Design review of a minibinder against a DUF4145 domain-containing protein

The site on this DUF4145 domain-containing protein from Lactobacillaceae posed a mixed chemical problem. Aliphatic and aromatic side chains formed a water-avoiding patch across its helices, right beside a run of aspartates and glutamates. A binder had to cover the patch while leaving those acids with water or polar partners. All structures and binding effects described here were computed, not measured.

Target sequence: MLAQFPNNSVRSFDPLIQKCSPRFVDLYNSAFDAEQNGHLDLAGMGYRASLEVLIKDWALQYSGESKDTISKYNLNNAISHFLQNDVAAFASSDVVREFGNDFTHWDRPDNFEAISYLSVIKTYMDIFINSVLIRLQISNPPAGRAHHSDSNNN

Starting binder, 67 residues: MTPQERVERAFREGAERLRRDFREKKREARAKNPDGRPTRAQKRELGRFLLRKAREHLAEVARVARQ

Predicted structure:
């Protein structure tokens, strides 16, 4: 739901995330907009869909696998195949996948429960997004000057 | 085991427990009802349970990271 009415409540993402997967940014913000408008079933499904898009767009650029091969993975298999050696990415995405799936069942969460599900989904999605960002930073190091204020207080 | 490996293990195992504990809680709620559907009150309790378990998981990871 991109920009169909004036709504300034969008989430910004690091430029590396945006360059890696503009489709993820669009779909995540469609889900975020649905949530703000009380369409909680659509929001949950949208967050889960955005997870799959980010994983696969990252894999297309960095895994060496073809688009045809990548497109054949369902979300569960994509997580296992691409993320199993990155504990933060694997475990966080698997939480998002499982709780996002509950929005597709006929006995899906009611409004109060859905708020709690979405809170947890977004929390673990943030962990996942940060793990992807770290991978992207390693692949695209910043121009050579890290300024470290005193971060050591031991 | 290195400090990083301890944190990673805590995160992975805690996430697995979160998912398992929630599945069990949901199964228990459904089993109490003749039609197998959670009531509105049960769904609210499932939501509170989920939030509590997620917060416990991340708090435990933070505790391990400080060791």
């Amino acid at each position: 739901m991109l920009a169909q009415f004036p709504n300034n409540s969008v989430r910004s993402f690091d430029p590396l995330i945006q360059k890696c997967s503009p489709r993820f940014v669009d779909l995540y913000n469609s889900a975020f907009d649905a949530e703000q408008n009380g369409h909680l079933d659509l929001a949950g499904m949208g967050y889960r869909a955005s997870l799959e898009v980010l994983i696969k767009d990252w894999a297309l650029q960095y895994s060496g696998e073809s688009k045809d091969t990548i497109s054949k993975y369902n979300l569960n298999n994509a997580i296992s195949h691409f993320l199993q050696n990155d504990v933060a990415a694997f475990a966080s995405s698997d939480v998002v996948r499982e709780f996002g799936n509950d929005f597709t069942h006929w006995d899906r969460p009611d409004n109060f429960e859905a708020i709690s599900y979405l809170s947890v989904i977004k929390t673990y999605m943030d962990i996942f997004i940060n793990s992807v960002l770290i991978r992207l930073q390693i692949s695209n190091p910043p121009a050579g000057r890290a300024h470290h204020s005193d971060s050591n207080n031991n | 085991m290195t400090p990083q490996e301890r944190v990673e293990r805590a995160f992975r195992e805690g996430a697995e427990r979160l998912r398992r504990d929630f599945r069990e809680k949901k199964r228990e709620a459904r089993a109490k009802n003749p039609d197998g559907r959670p009531t509105r009150a049960q769904k609210r309790e499932l939501g509170r349970f989920l939030l509590r378990k997620a917060r416990e998981h991340l708090a435990e990871v933070a505790r391990v990271a400080r060791q």

The binder presented two helices to the site. Each round made changes to the template, meaning the best design up to that point.

Round 1 changed phenylalanine 11 to tyrosine and alanine 54 to valine. Versus the template, the variant was predicted to bind far worse. Phe11, on the first helix, had nestled among target Ala88, Ala91, Ser92, Tyr124 and Ile127, while Ala54, on the second, met target Val120. The variant could not be placed reliably. A buried hydroxyl or crowding by the branched valine may have been responsible.

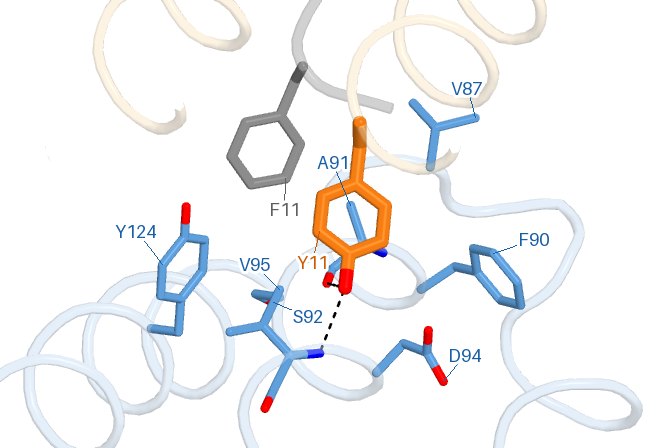
Phenylalanine 11 to tyrosine, with the old side chain gray, the new one orange, and target residues including Ala91, Ser92 and Tyr124 blue. Throughout, dashed lines are the polar contacts of just the one model drawn; only those that persist from model to model count as bonds in the text.

Round 2 checked arginine 40 to tyrosine and leucine 58 to methionine in silico, and the pair looked like a large downgrade. On the second helix, Tyr40 rested against target Asp110, which the arginine had only grazed. Met58 kept the leucine's contact with target Tyr124 and added Thr123 and Ile127, though binder Leu50 left target Val120. These mostly fuller contacts did not explain the loss.

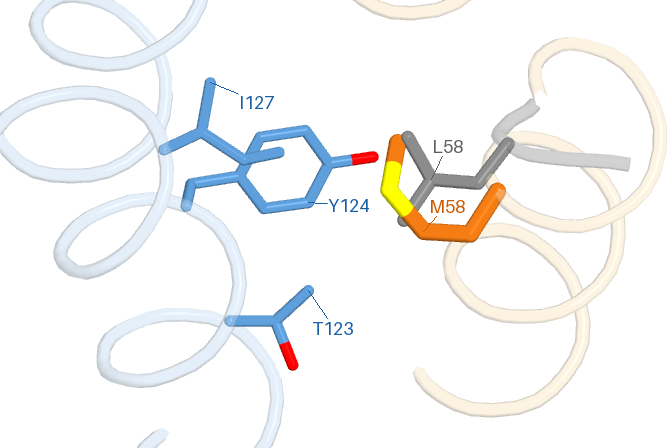
Leucine 58 to methionine, beside target Thr123, Tyr124 and Ile127.

Round 3 changed alanine 15 to methionine and arginine 44 to isoleucine, and the modelled interaction suffered badly. Ala15 had sat just within reach of target Ala91 and Val95, and Arg44 had lain against target Phe112. No dependable complex emerged. Methionine may have lacked room, but the loss could equally have come from position 44.

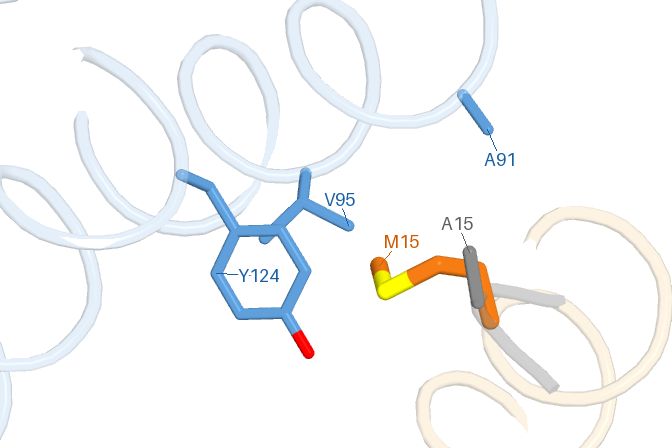
Alanine 15 to methionine, overlaid on the template's pose near target Ala91, Val95 and Tyr124.

Round 4 changed proline 38 to tyrosine and leucine 51 to tryptophan. Per the model, this probably lowered affinity sharply. Pro38, in the binder's loop, had brushed target Asp107, and Leu51 had leaned on target Ser116. The new arrangement was uncertain, leaving a loosened loop and an oversized indole ring as possible causes.

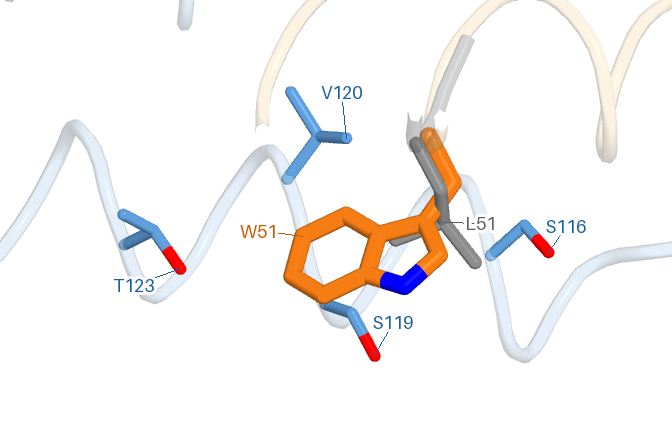
Leucine 51 to tryptophan, with target Ser116, Ser119, Val120 and Thr123.

Round 5 changed leucine 18 to proline, and predicted affinity sank far below the template's. Leu18 had covered target Val95, Phe99 and Tyr124 at the heart of the nonpolar patch, and no credible binding mode remained. Proline lacks a backbone amide hydrogen, so it likely disrupted the first helix as well as removing that cover.

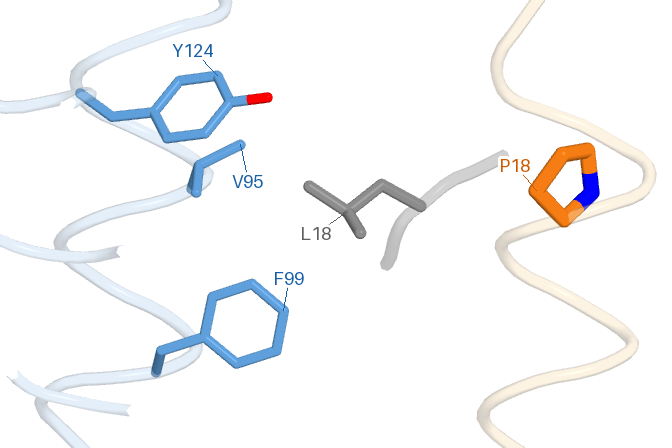
Leucine 18 to proline, overlaid on the template's pose near target Val95, Phe99 and Tyr124.

With phenylalanine 11 changed to arginine in round 6, the binder was expected to grip far worse. The ring's seat between target Ala88, Ala91, Tyr124 and Ile127 offered little to offset a charge, and the variant found no settled position. Both variants carrying a more polar residue here had lost, suggesting a preference for a purely hydrophobic side chain.

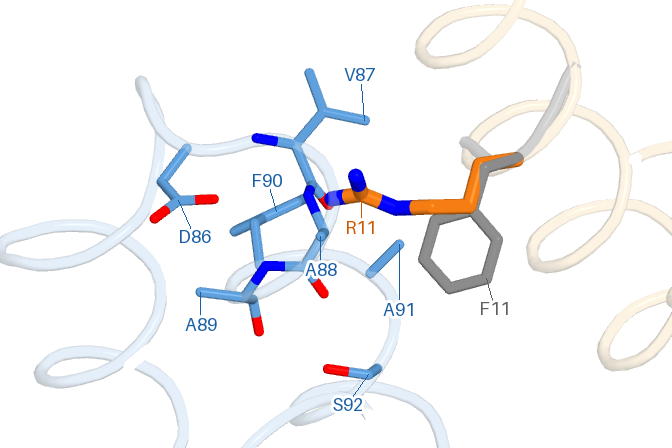
Phenylalanine 11 to arginine, overlaid on the template's pose along target Asp86 through Ser92.

Round 7 changed arginine 23 to isoleucine. Against the template, computed binding was much worse. Isoleucine still touched target Glu98 from the first helix but could not replace the arginine's salt bridge. Binder Glu8 also lost its packing with target Val87, as did binder Arg19 with Asp94 and Val95, so the bridge may have helped seat the whole helix.

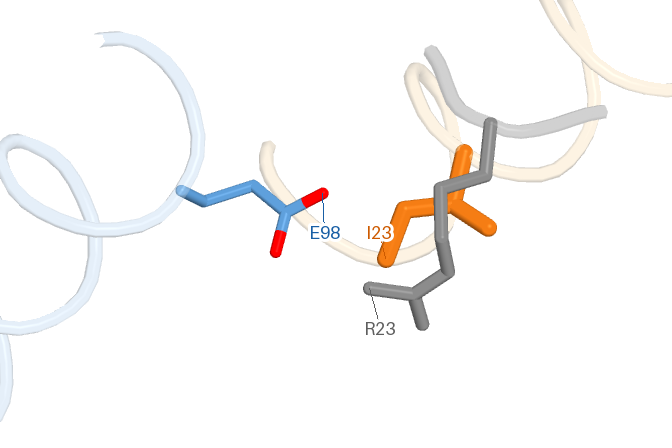
Arginine 23 to isoleucine, next to target Glu98.

Checked in silico in round 8, alanine 15 to glycine looked like a severe downgrade. The alanine's methyl group had only skimmed target Ala91 and Val95, yet without it the binder's placement became unreliable. Glycine's flexibility probably destabilized the helix, a cost that contacts alone would not reveal.

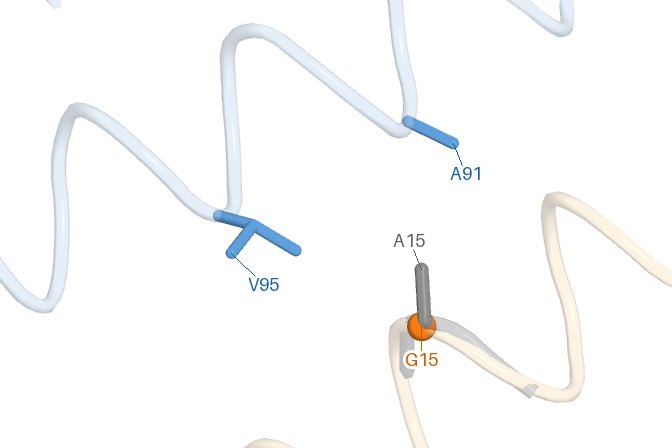
Alanine 15 to glycine, opposite target Ala91 and Val95.

Round 9 changed leucine 58 to methionine alone, and the predicted interaction was essentially unaffected. Met58 held target Tyr124 and reached Ile127, while binder Leu18 slipped off target Val95. Either hydrophobic residue seemed acceptable, which pointed to Tyr40, alone or in combination, as the problem in round 2. Removing a positive charge near target Asp110 was one plausible reason.

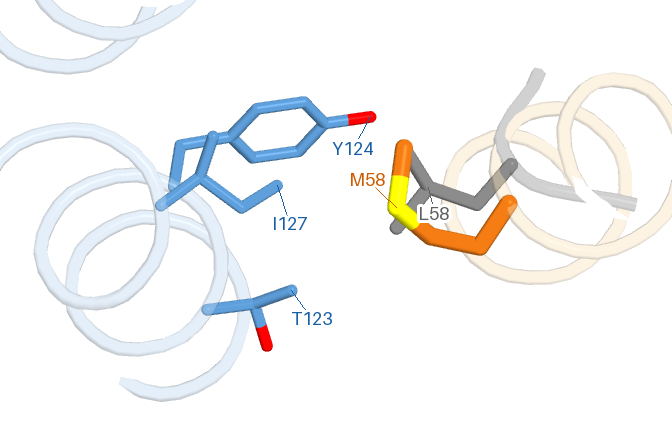
Leucine 58 to methionine, with target Thr123, Tyr124 and Ile127.

Round 10 changed arginine 19 to aspartate and lysine 43 to histidine, which by the model probably cut affinity steeply. Arg19 had formed salt bridges with target Asp94 and Glu98. Lys43 had hydrogen-bonded to the backbone of target Arg108 and lain against Asp110 and Glu113. No trustworthy pose resulted. Aspartate likely repelled the nearby acids, and the shorter, mostly neutral histidine may have served poorly too.

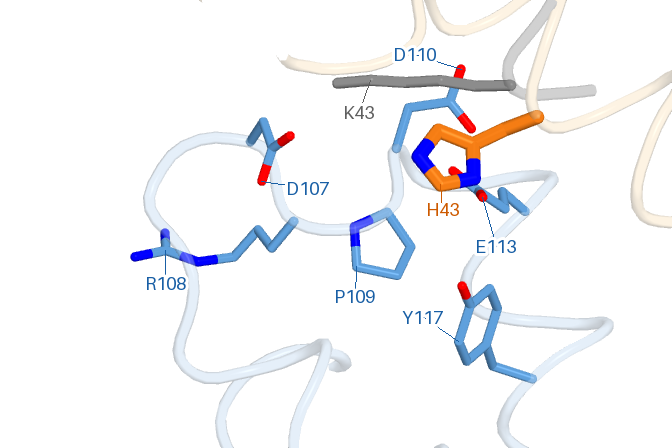
Lysine 43 to histidine, overlaid on the template's pose near target Asp107, Arg108, Asp110 and Glu113.

Round 11 changed arginine 23 to serine, and expected affinity fell far below the template's. Serine could not reproduce the salt bridge to target Glu98, and the complex was left ill-defined. Since a polar and a nonpolar replacement had both lost, charge and reach appeared to matter here. The starting design remained the template.

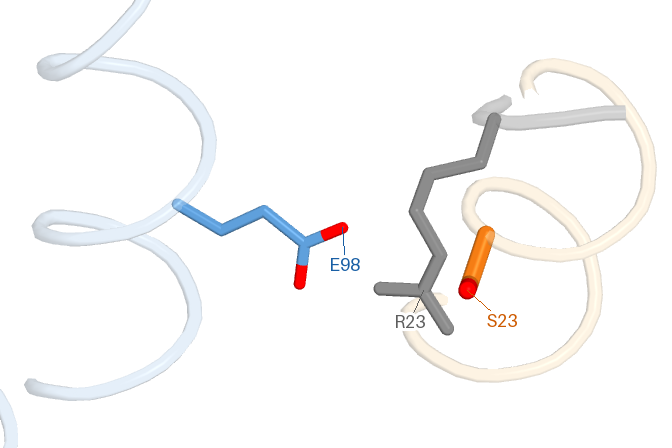
Arginine 23 to serine, next to target Glu98.

With arginine 30 changed to glutamine and arginine 48 to leucine in round 12, the binder was predicted to grip better. Gln30, on the first helix, gave up a salt bridge to target Asp107 for a glancing contact. Arg48, on the second, had grazed target Phe112 and Ser116, whereas Leu48 grazed only Ser116. The contacts did not account for the gain, and neither change could be credited alone. Both entered the template.

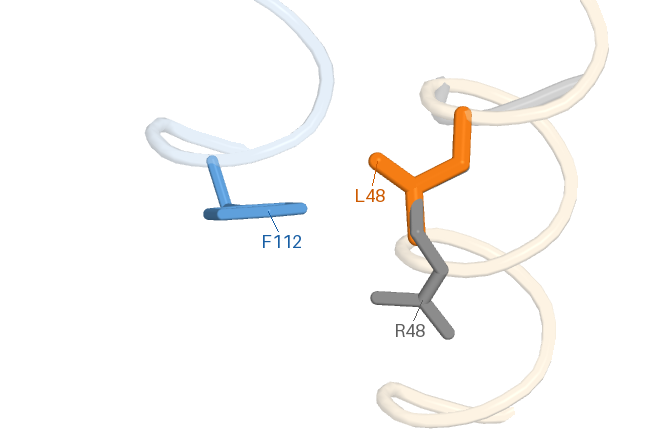
Arginine 48 to leucine, near target Phe112.

Round 13 changed arginine 19 to methionine. Versus the new template, modelled binding was better. Arginine had paired with target Asp94 and Glu98 but also sat near the like charge of target Arg97. Methionine lay along Asp94, Val95, Glu98 and Phe99. Nonpolar packing and relief from repulsion plausibly outweighed the lost salt bridges, without the negative charge that aspartate had brought. Met19 was carried forward.

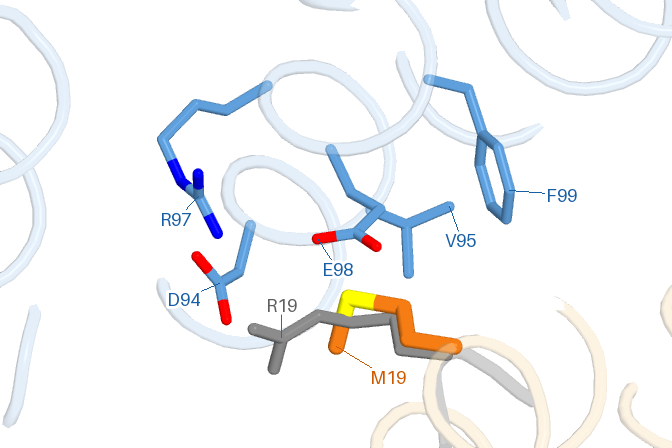
Arginine 19 to methionine, among target Asp94, Val95, Arg97, Glu98 and Phe99.

Round 14 checked arginine 12 to alanine and arginine 23 to lysine in silico, and it looked like a wash. Position 12 made only faint contact with target Val87 and Ala91 either way, and binder Ala54 lost target Val120. Lys23 preserved the salt bridge to target Glu98, consistent with a need for positive charge there. Neither change was kept.

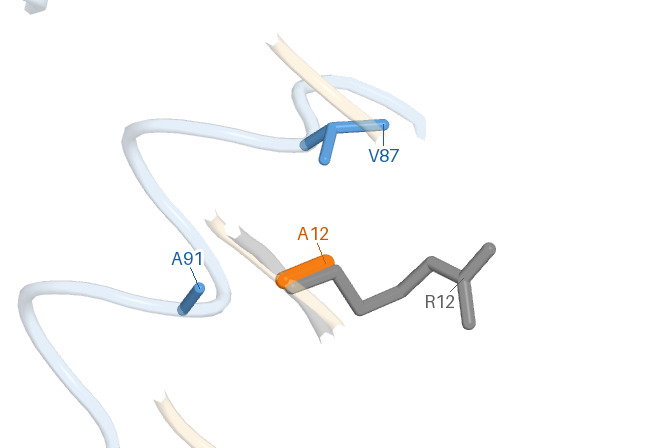
Arginine 12 to alanine, near target Val87 and Ala91.

Round 15 changed arginine 37 to lysine and alanine 54 to arginine, and the computed interaction suffered heavily. In the loop, Arg37 had rested on target Trp106, but lysine found no lasting partner. Arg54 gained hydrogen bonds to target Ser119 and Thr123, yet binder Leu18 and Leu58 lost target Tyr124, and binder Met19 lost Phe99. The long arginine may have propped the hydrophobic surfaces apart, although the loop change could also have contributed.

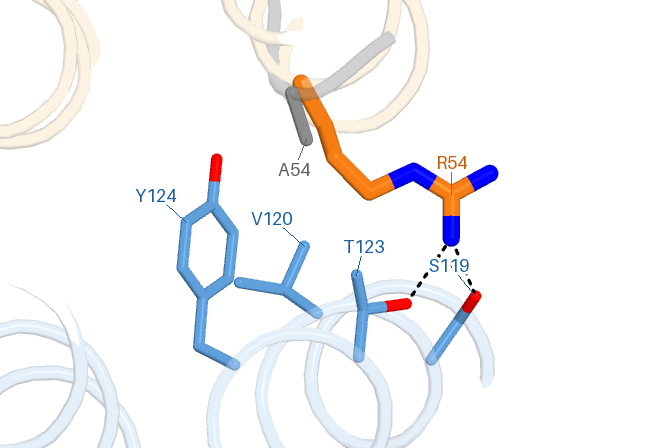
Alanine 54 to arginine, with target Ser119, Val120, Thr123 and Tyr124.

Round 16 changed phenylalanine 22 to histidine and lysine 43 to arginine. Per the model, the pair probably boosted affinity. His22 retained the phenylalanine's packing against target Phe99 and Tyr117 while hydrogen-bonding to Glu98, Asp102 and Tyr117. Lys43 by now formed a salt bridge with target Asp107; Arg43 kept it, added another to Glu113 and bonded to the Arg108 backbone. Both seemed suited to this acidic border, though their effects were not separated, and both were kept.

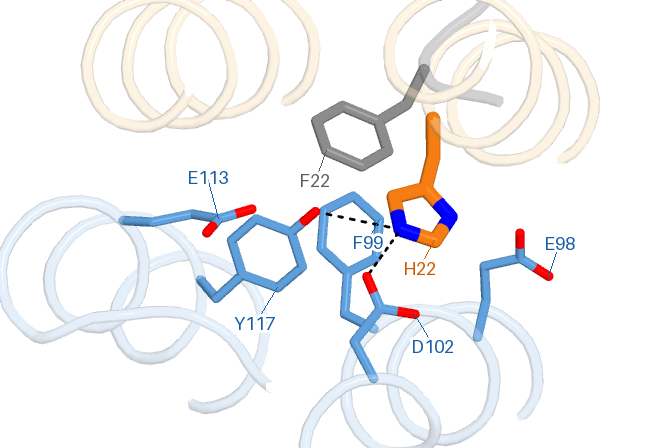
Phenylalanine 22 to histidine, among target Glu98, Phe99, Asp102 and Tyr117.

The best design carried Met19, His22, Gln30, Arg43 and Leu48. It was predicted to bind far better than the start, with a confidently modelled interface.

Final sequence: MTPQERVERAFREGAERLMRDHREKKREAQAKNPDGRPTRAQRRELGLFLLRKAREHLAEVARVARQ

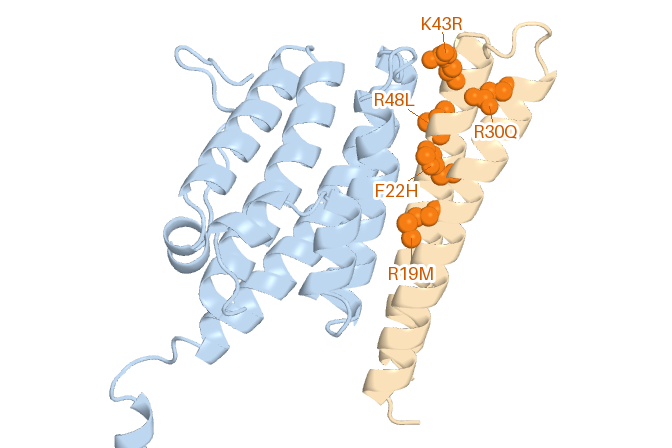
The final complex, with the target pale blue, the binder pale orange and the side chains that differ from the start as orange spheres.

The predictions favored a hydrophobic core of binder Phe11, Leu18 and leucine or methionine at 58 around target Tyr124, with small alanines retained at 15 and 54 and methionine at 19. Toward the acids, they favored arginine or lysine at 23 for target Glu98 and, as a pair, a hydrogen-bonding ring at 22 and arginine at 43. They disfavored proline or glycine at the tested first-helix sites, charge at 11 and loss of charge at 23. Paired changes also cast suspicion on bulk at 15, 51 and 54, an acid at 19 and tyrosine at 40. Salt bridges were not equally valuable: those from 19 and 30 could be given up, while the one from 23 appeared necessary.